Editing a nanobody against a winged helix-turn-helix domain

The target is a winged helix-turn-helix domain-containing protein from Streptosporangiaceae, possibly just one domain of it.

Target sequence: MREPWPFEKVAAAVIEGIDRGGYEPDEVLPSETEMMEEYGVAKKTVRAAVALLREQGWVCTVPTIGTFVASRDKWPTAS

The starting design is a 118-residue nanobody, and the predictions do not settle on how it sits against the target.

Starting sequence: QVQLVESGGGLVQAGGSLRLSCAASGSISSIMVMGWYRQAPGKERELVAAIFISSGRTYYADSVKGRFTISRDNAKNTVYLQMNSLKPEDTAVYYCAAYRRREEGPYWGQGTQVTVSS

A model of the two together, with the target as the first chain:
Amino acid sequence: MREPWPFEKVAAAVIEGIDRGGYEPDEVLPSETEMMEEYGVAKKTVRAAVALLREQGWVCTVPTIGTFVASRDKWPTAS
Amino acid sequence: QVQLVESGGGLVQAGGSLRLSCAASGSISSIMVMGWYRQAPGKERELVAAIFISSGRTYYADSVKGRFTISRDNAKNTVYLQMNSLKPEDTAVYYCAAYRRREEGPYWGQGTQVTVSS
């Protein structure tokens, strides 16, 4: 197993927060700036993490509003 | 894959009302958010209102709060924008947008013109 890229670590942390119930469906994630501060990473890294989360189906981004946690029936782990 | 068709635009006097409709068809089961954007001449397209398909949660731009209401019909294929107390600054082309799961950008409708005269 290769070492994960920094953006993969950030994405994993967000997924863990979603799974723990730290975010409700349709809840807005922290801003890019807030995520940069929280995880100690550059803006490019935050954007890559969000892109991965969107590709996997965890979140949806609406410009101006932010990035939202998808409804539970749309999560990659949905039963 | 997703087609969006707007209707309901037109000319109205200030203080009047209009109701826009957007019918979605195609691969619509994965749509997570639908909304309305507007673009006035010489300005950037801006988000006006959005609705989350599963929860019904809504968002409104500050400039339209209290005057516009986004809603969805029982069939969940059509969203509406009820625009009340219209002002000349609401004049714009209004675009329906739909955001699908796992996609970065939205699908767009062709737009419908709203003109508010004083």

Residues are numbered sequentially along each chain, not by an antibody scheme. All structures and binding outcomes here are computed rather than measured. Each design is made from, and compared with, the best one so far, called the template. Edits are always in the binder.

1. The interaction made by the Y99->F variant is predicted to keep about the strength of the template. This edit removes a hydroxyl from an aromatic ring in CDR3. Neither version docks reliably, so there are no contacts to compare, and the template stays.

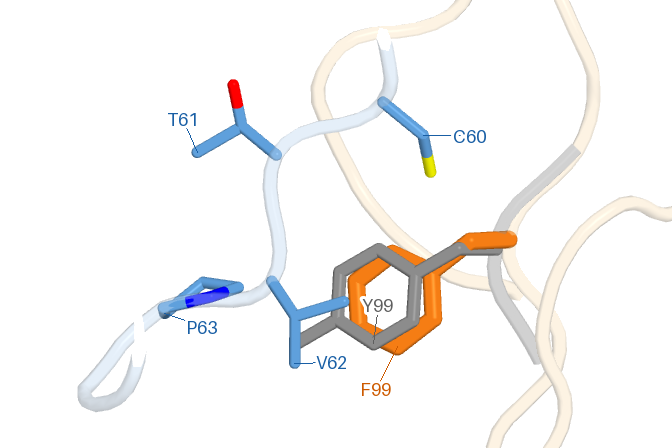
Y99->F near target C60, T61, V62 and P63, with the old side chain gray, the new one orange and target residues blue. Each close-up shows one of several predicted models, with close polar atoms joined by dashes; the description keeps to bonds found in a majority of the models.

2. The R57->K mutant should, by prediction, bind much as the template does. Lysine preserves a long, positively charged side chain in CDR2. The binder's placement remains uncertain, and the edit is not kept.

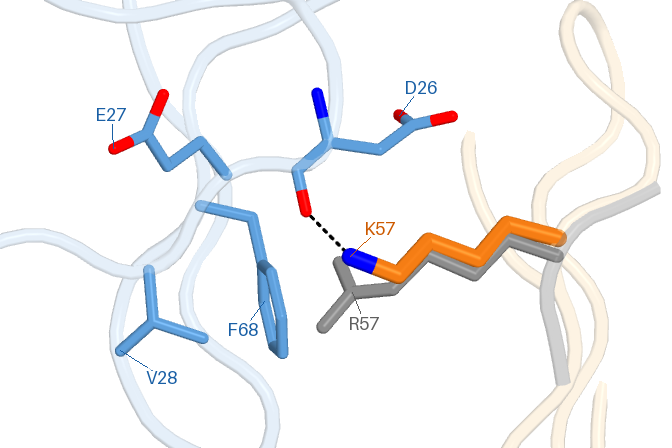
R57->K with target D26, E27, V28 and F68.

3. R57->V is predicted to be unfavorable. Valine gives up both the length and the charge that lysine retains. Either could matter, but without a dependable pose no contact explains the decline. R57 stays.

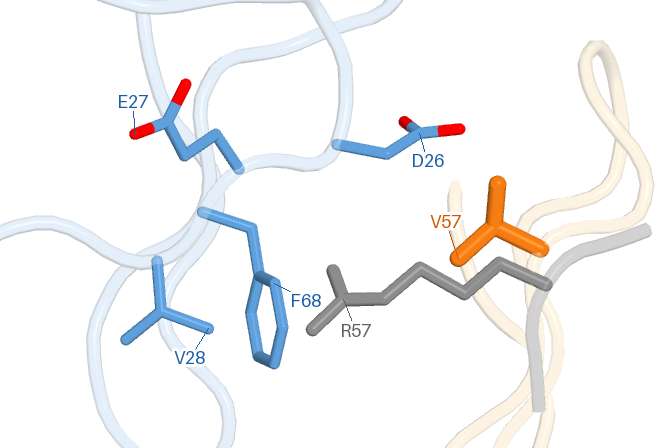
R57->V with target D26, E27, V28 and F68.

4. The expectation is that I31->F and V33->I together weaken binding. Both enlarge hydrophobic side chains in CDR1. The complex is still ill-defined and the two effects cannot be separated, so both edits are dropped.

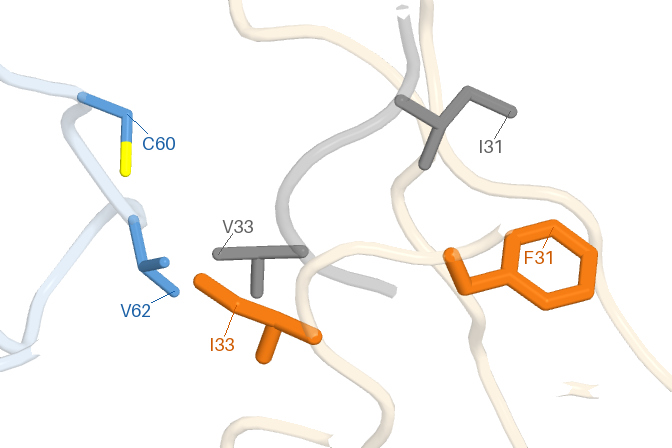
I31->F and V33->I with target C60 and V62.

5. Introduce Y59->R and the prediction is a decline in binding. A CDR2 aromatic ring gives way to a flexible, charged chain. No trustworthy contacts are available to say why this hurts, and Y59 stays.

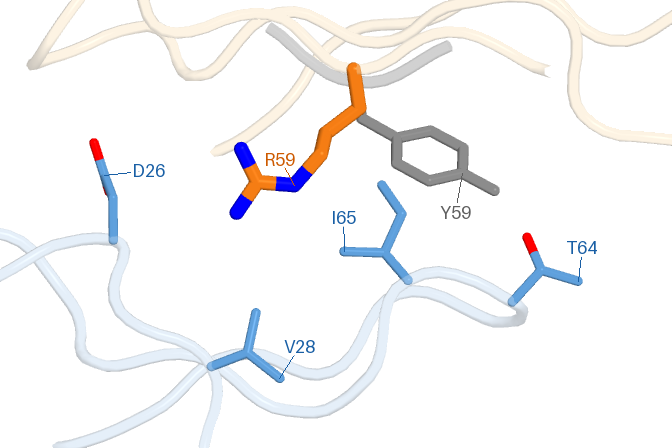
Y59->R with target D26, V28, T64 and I65.

6. With S55->A and R102->P, the modelled interaction loses strength against the template. One edit removes a CDR2 hydroxyl, and the other removes a charge and constrains the CDR3 backbone. Docking is still unresolved, neither edit can be singled out, and both are discarded.

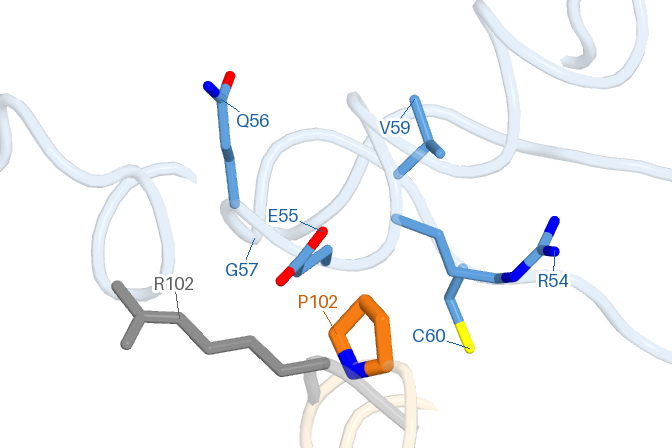
R102->P with target R54, E55, Q56, G57, V59 and C60.

7. The R101->I mutant is expected to bind far more tightly than the template. A well-defined pose now appears, with I101 of CDR3 resting against target G57, in a loop, and K74, in a helix. Glycine leaves room for close approach, and lysine has a hydrocarbon stem beneath its charge. Compact, nonpolar isoleucine plausibly suits this spot better than arginine, whose positive charge K74 could repel. This design becomes the template.

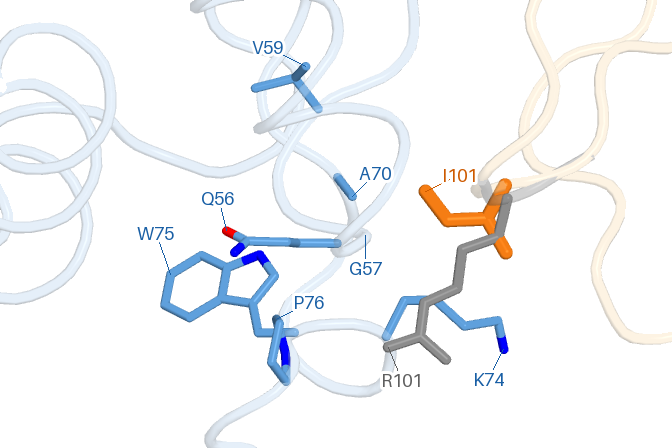
R101->I with target G57, V59, A70 and K74 among the surrounding residues.

8. S54->G has essentially no predicted effect. In CDR2, S54 only grazes target S71, and glycine makes similarly faint contact with target D26 and S71. The serine seems to contribute little in this template, but removing it gains nothing, so it stays.

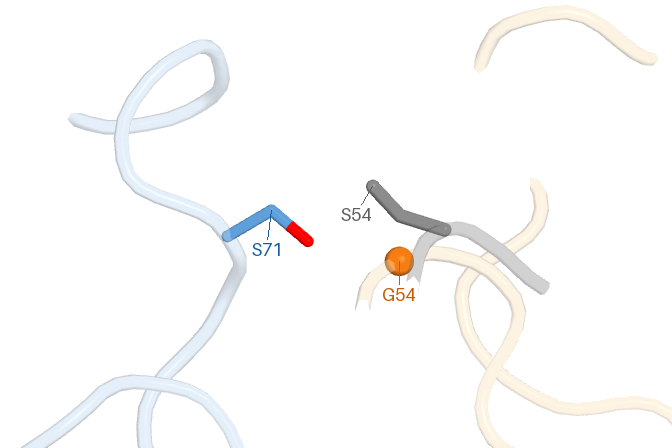
S54->G with target S71.

9. The prediction is that F52->L and R100->L together strengthen binding. In CDR2, L52 lies against target D26 and F68 just as F52 does, while CDR3 position 100 has no lasting target contact before or after. Binder R57 stops packing against target D26. These contacts do not explain the gain. A better fit at 52 or an indirect effect of losing the charge at 100 is possible, but neither edit is tested alone. Both enter the template.

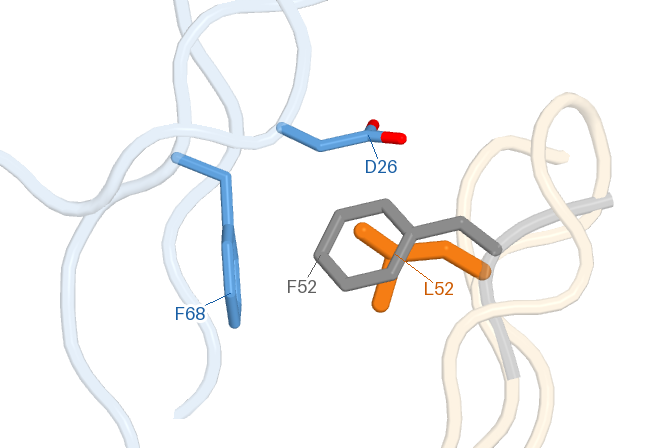
F52->L with target D26 and F68.

10. Make the edit E104->D and computed binding hardly shifts. E104, in CDR3, packs against the helical target residue R54 and forms a salt bridge with it. The shorter aspartate keeps the bridge and loses the packing, which suggests that the extra reach matters little. The template retains E104.

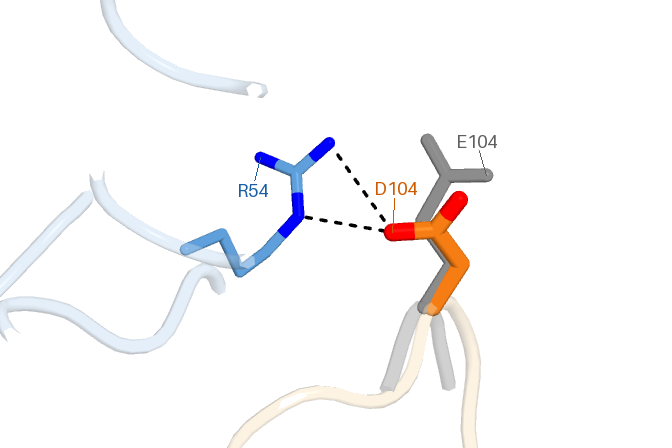
E104->D with target R54.

11. The interaction made by the S55->I variant gains predicted strength over the template. In CDR2, S55 hydrogen-bonds to D26 in a target loop, whereas I55 packs against it. Neighboring binder S54 now hydrogen-bonds to target D26 and S71, and binder V33 gains contact with target F68. The likely benefit is that isoleucine adds contact surface while D26 still has a polar partner. I55 is carried forward.

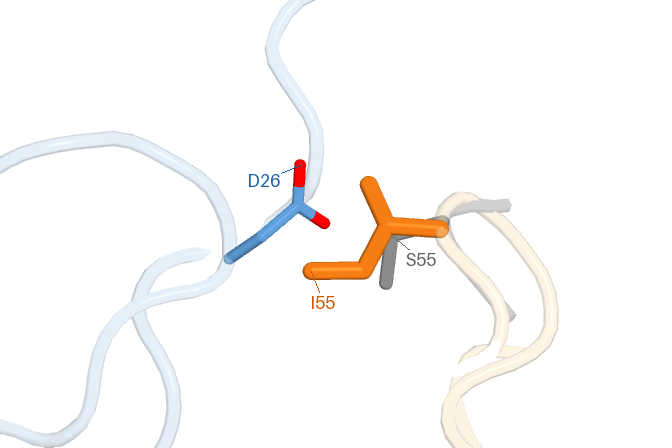
S55->I with target D26.

12. The mutant carrying S30->Q and Y59->D should bind far less tightly than the template in the model. CDR1 position 30 just brushes target K74 either way. Y59 covers the hydrophobic target strand residues I65 and F68, while the short, charged D59 scarcely reaches I65. Binder R102 gains a hydrogen bond to the target K74 backbone, but binder S54, R57 and I101 lose their links to target S71, E27 and V59, respectively. Losing the ring is the likelier cause, though this pair of edits cannot establish that. Neither is kept.

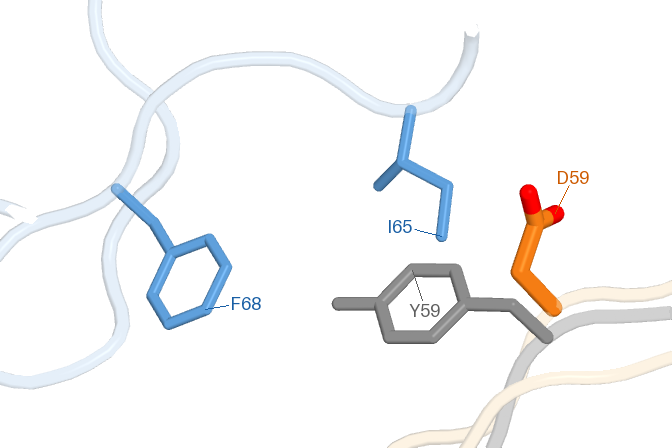
Y59->D with target I65 and F68.

13. S54->F is strongly unfavorable in the prediction. Phenylalanine packs against target D26 and S71 but cannot replace the serine hydroxyl's hydrogen bonds to them. The binder I55 backbone picks up a bond to D26, yet R57 loses its salt bridge with target E27, and I101 loses target V59 and A70. Since glycine is tolerated in an earlier template, bulk probably contributes along with the missing bonds. S54 stays.

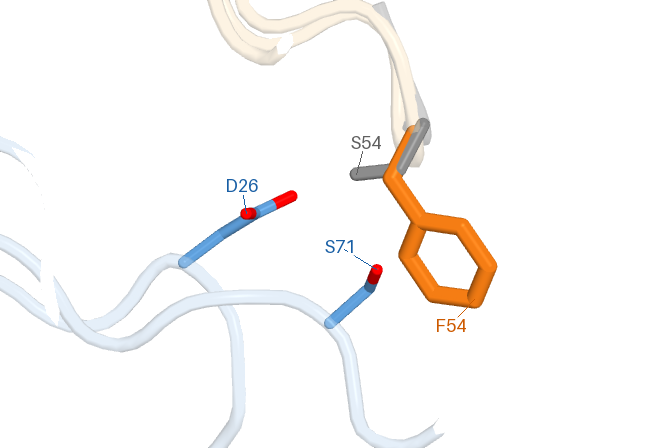
S54->F with target D26 and S71.

14. The calculation says that Y59->F greatly weakens binding. The ring still lies on target I65 and F68, but binder V33, R57 and I101 lose their contacts with target F68, E27 and V59, respectively. Only a hydroxyl has gone, so it may help hold the binder's orientation. No hydrogen bond from it to the target is seen, however, and the mechanism is unclear. The edit is rejected.

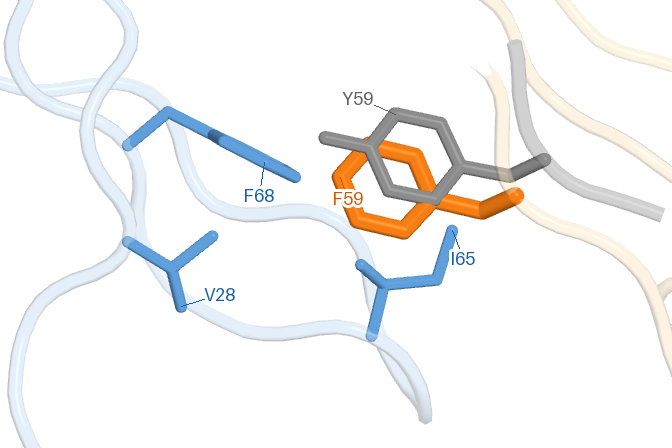
Y59->F with target V28, I65 and F68.

15. Introduce R57->K into the current template and predicted binding stays about level. R57 hydrogen-bonds to the target D26 backbone and forms a salt bridge with E27, whereas lysine holds no steady contact. Those bonds therefore look dispensable, and their loss alone is unlikely to explain the large declines in other designs. A positive charge near this acidic loop may be enough, which would also fit the earlier valine result. R57 is retained.

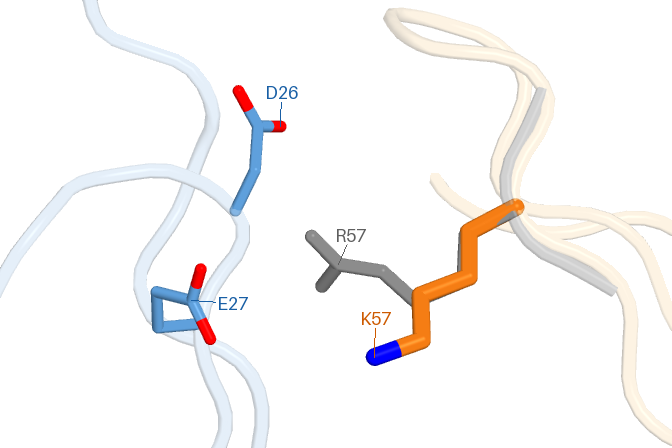
R57->K with target D26 and E27.

16. The modelled interaction of the Y59->R variant, made on the current template, loses a great deal of strength. Arginine keeps contact with target I65 but not F68. Binder R102 gains a hydrogen bond to the target K74 backbone, while binder V33, S54 and R57 lose their links to target F68, S71 and E27, respectively. Taken with the other replacements here, this suggests that the site needs both tyrosine's ring and its hydroxyl. Y59 stays.

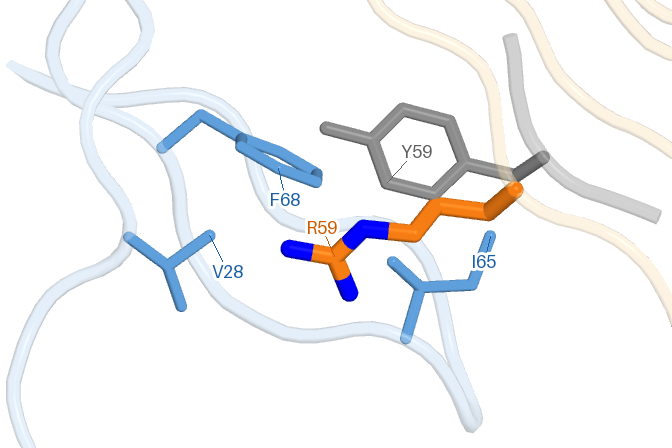
Y59->R with target V28, I65 and F68.

17. The I101->F mutant is expected to bind far less tightly than the template. I101 nestles among target G57, V59, A70 and K74, but phenylalanine touches only G57 and K74. Binder M32, V33 and S54 also lose their contacts with target K74, F68 and S71, respectively. Hydrophobicity alone seems insufficient: the ring, like the original arginine, is probably too large to seat here. The edit is dropped.

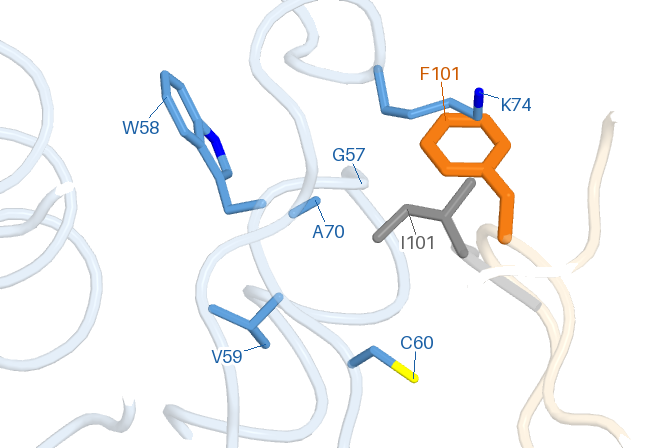
I101->F with target G57, V59, A70 and K74 among the surrounding residues.

The best design overall is design 11, which carries F52->L, S55->I, R100->L and R101->I. It has a confidently modelled interface and is predicted to bind far better than the start.

Final sequence: QVQLVESGGGLVQAGGSLRLSCAASGSISSIMVMGWYRQAPGKERELVAAILISIGRTYYADSVKGRFTISRDNAKNTVYLQMNSLKPEDTAVYYCAAYLIREEGPYWGQGTQVTVSS

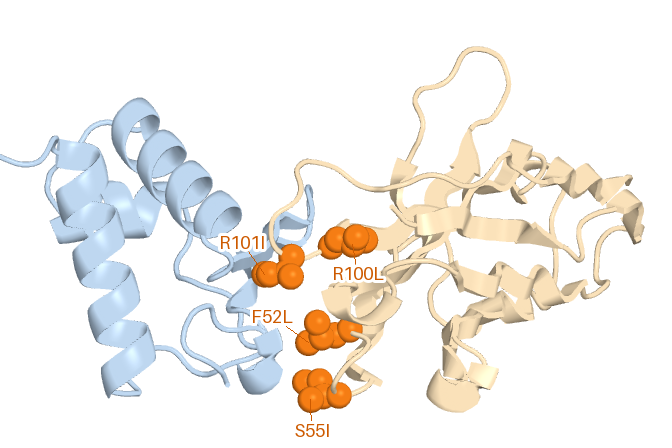
The whole final complex, with the target pale blue, the binder pale orange and side chains that differ from the start as orange spheres.

For this target, the predictions favor a binder that covers its hydrophobic patches with closely fitting side chains. The clearest preferences are a compact, branched isoleucine at binder position 101, against target G57, V59, A70 and K74, and tyrosine at 59, over target I65 and F68. Around target D26, they favor a small residue at 54, with serine able to bond to D26 and S71, and nonpolar isoleucine at 55. Leucines at 52 and 100 are supported only as a pair. Arginine or lysine serves at 57, and either acidic residue at 104.

Other binder residues complete the modelled interface, though their preferences are less well explored. M32 lies on target C60, A70, S71 and K74, V33 on V62 and F68, framework L47 on I65, and Y99 on V62 and P63. R102 packs against target Q56 and G57 and bonds to the Q56 backbone. The predictions argue against phenylalanine at 54 or 101, arginine at 101, valine at 57, and replacing Y59, even with phenylalanine.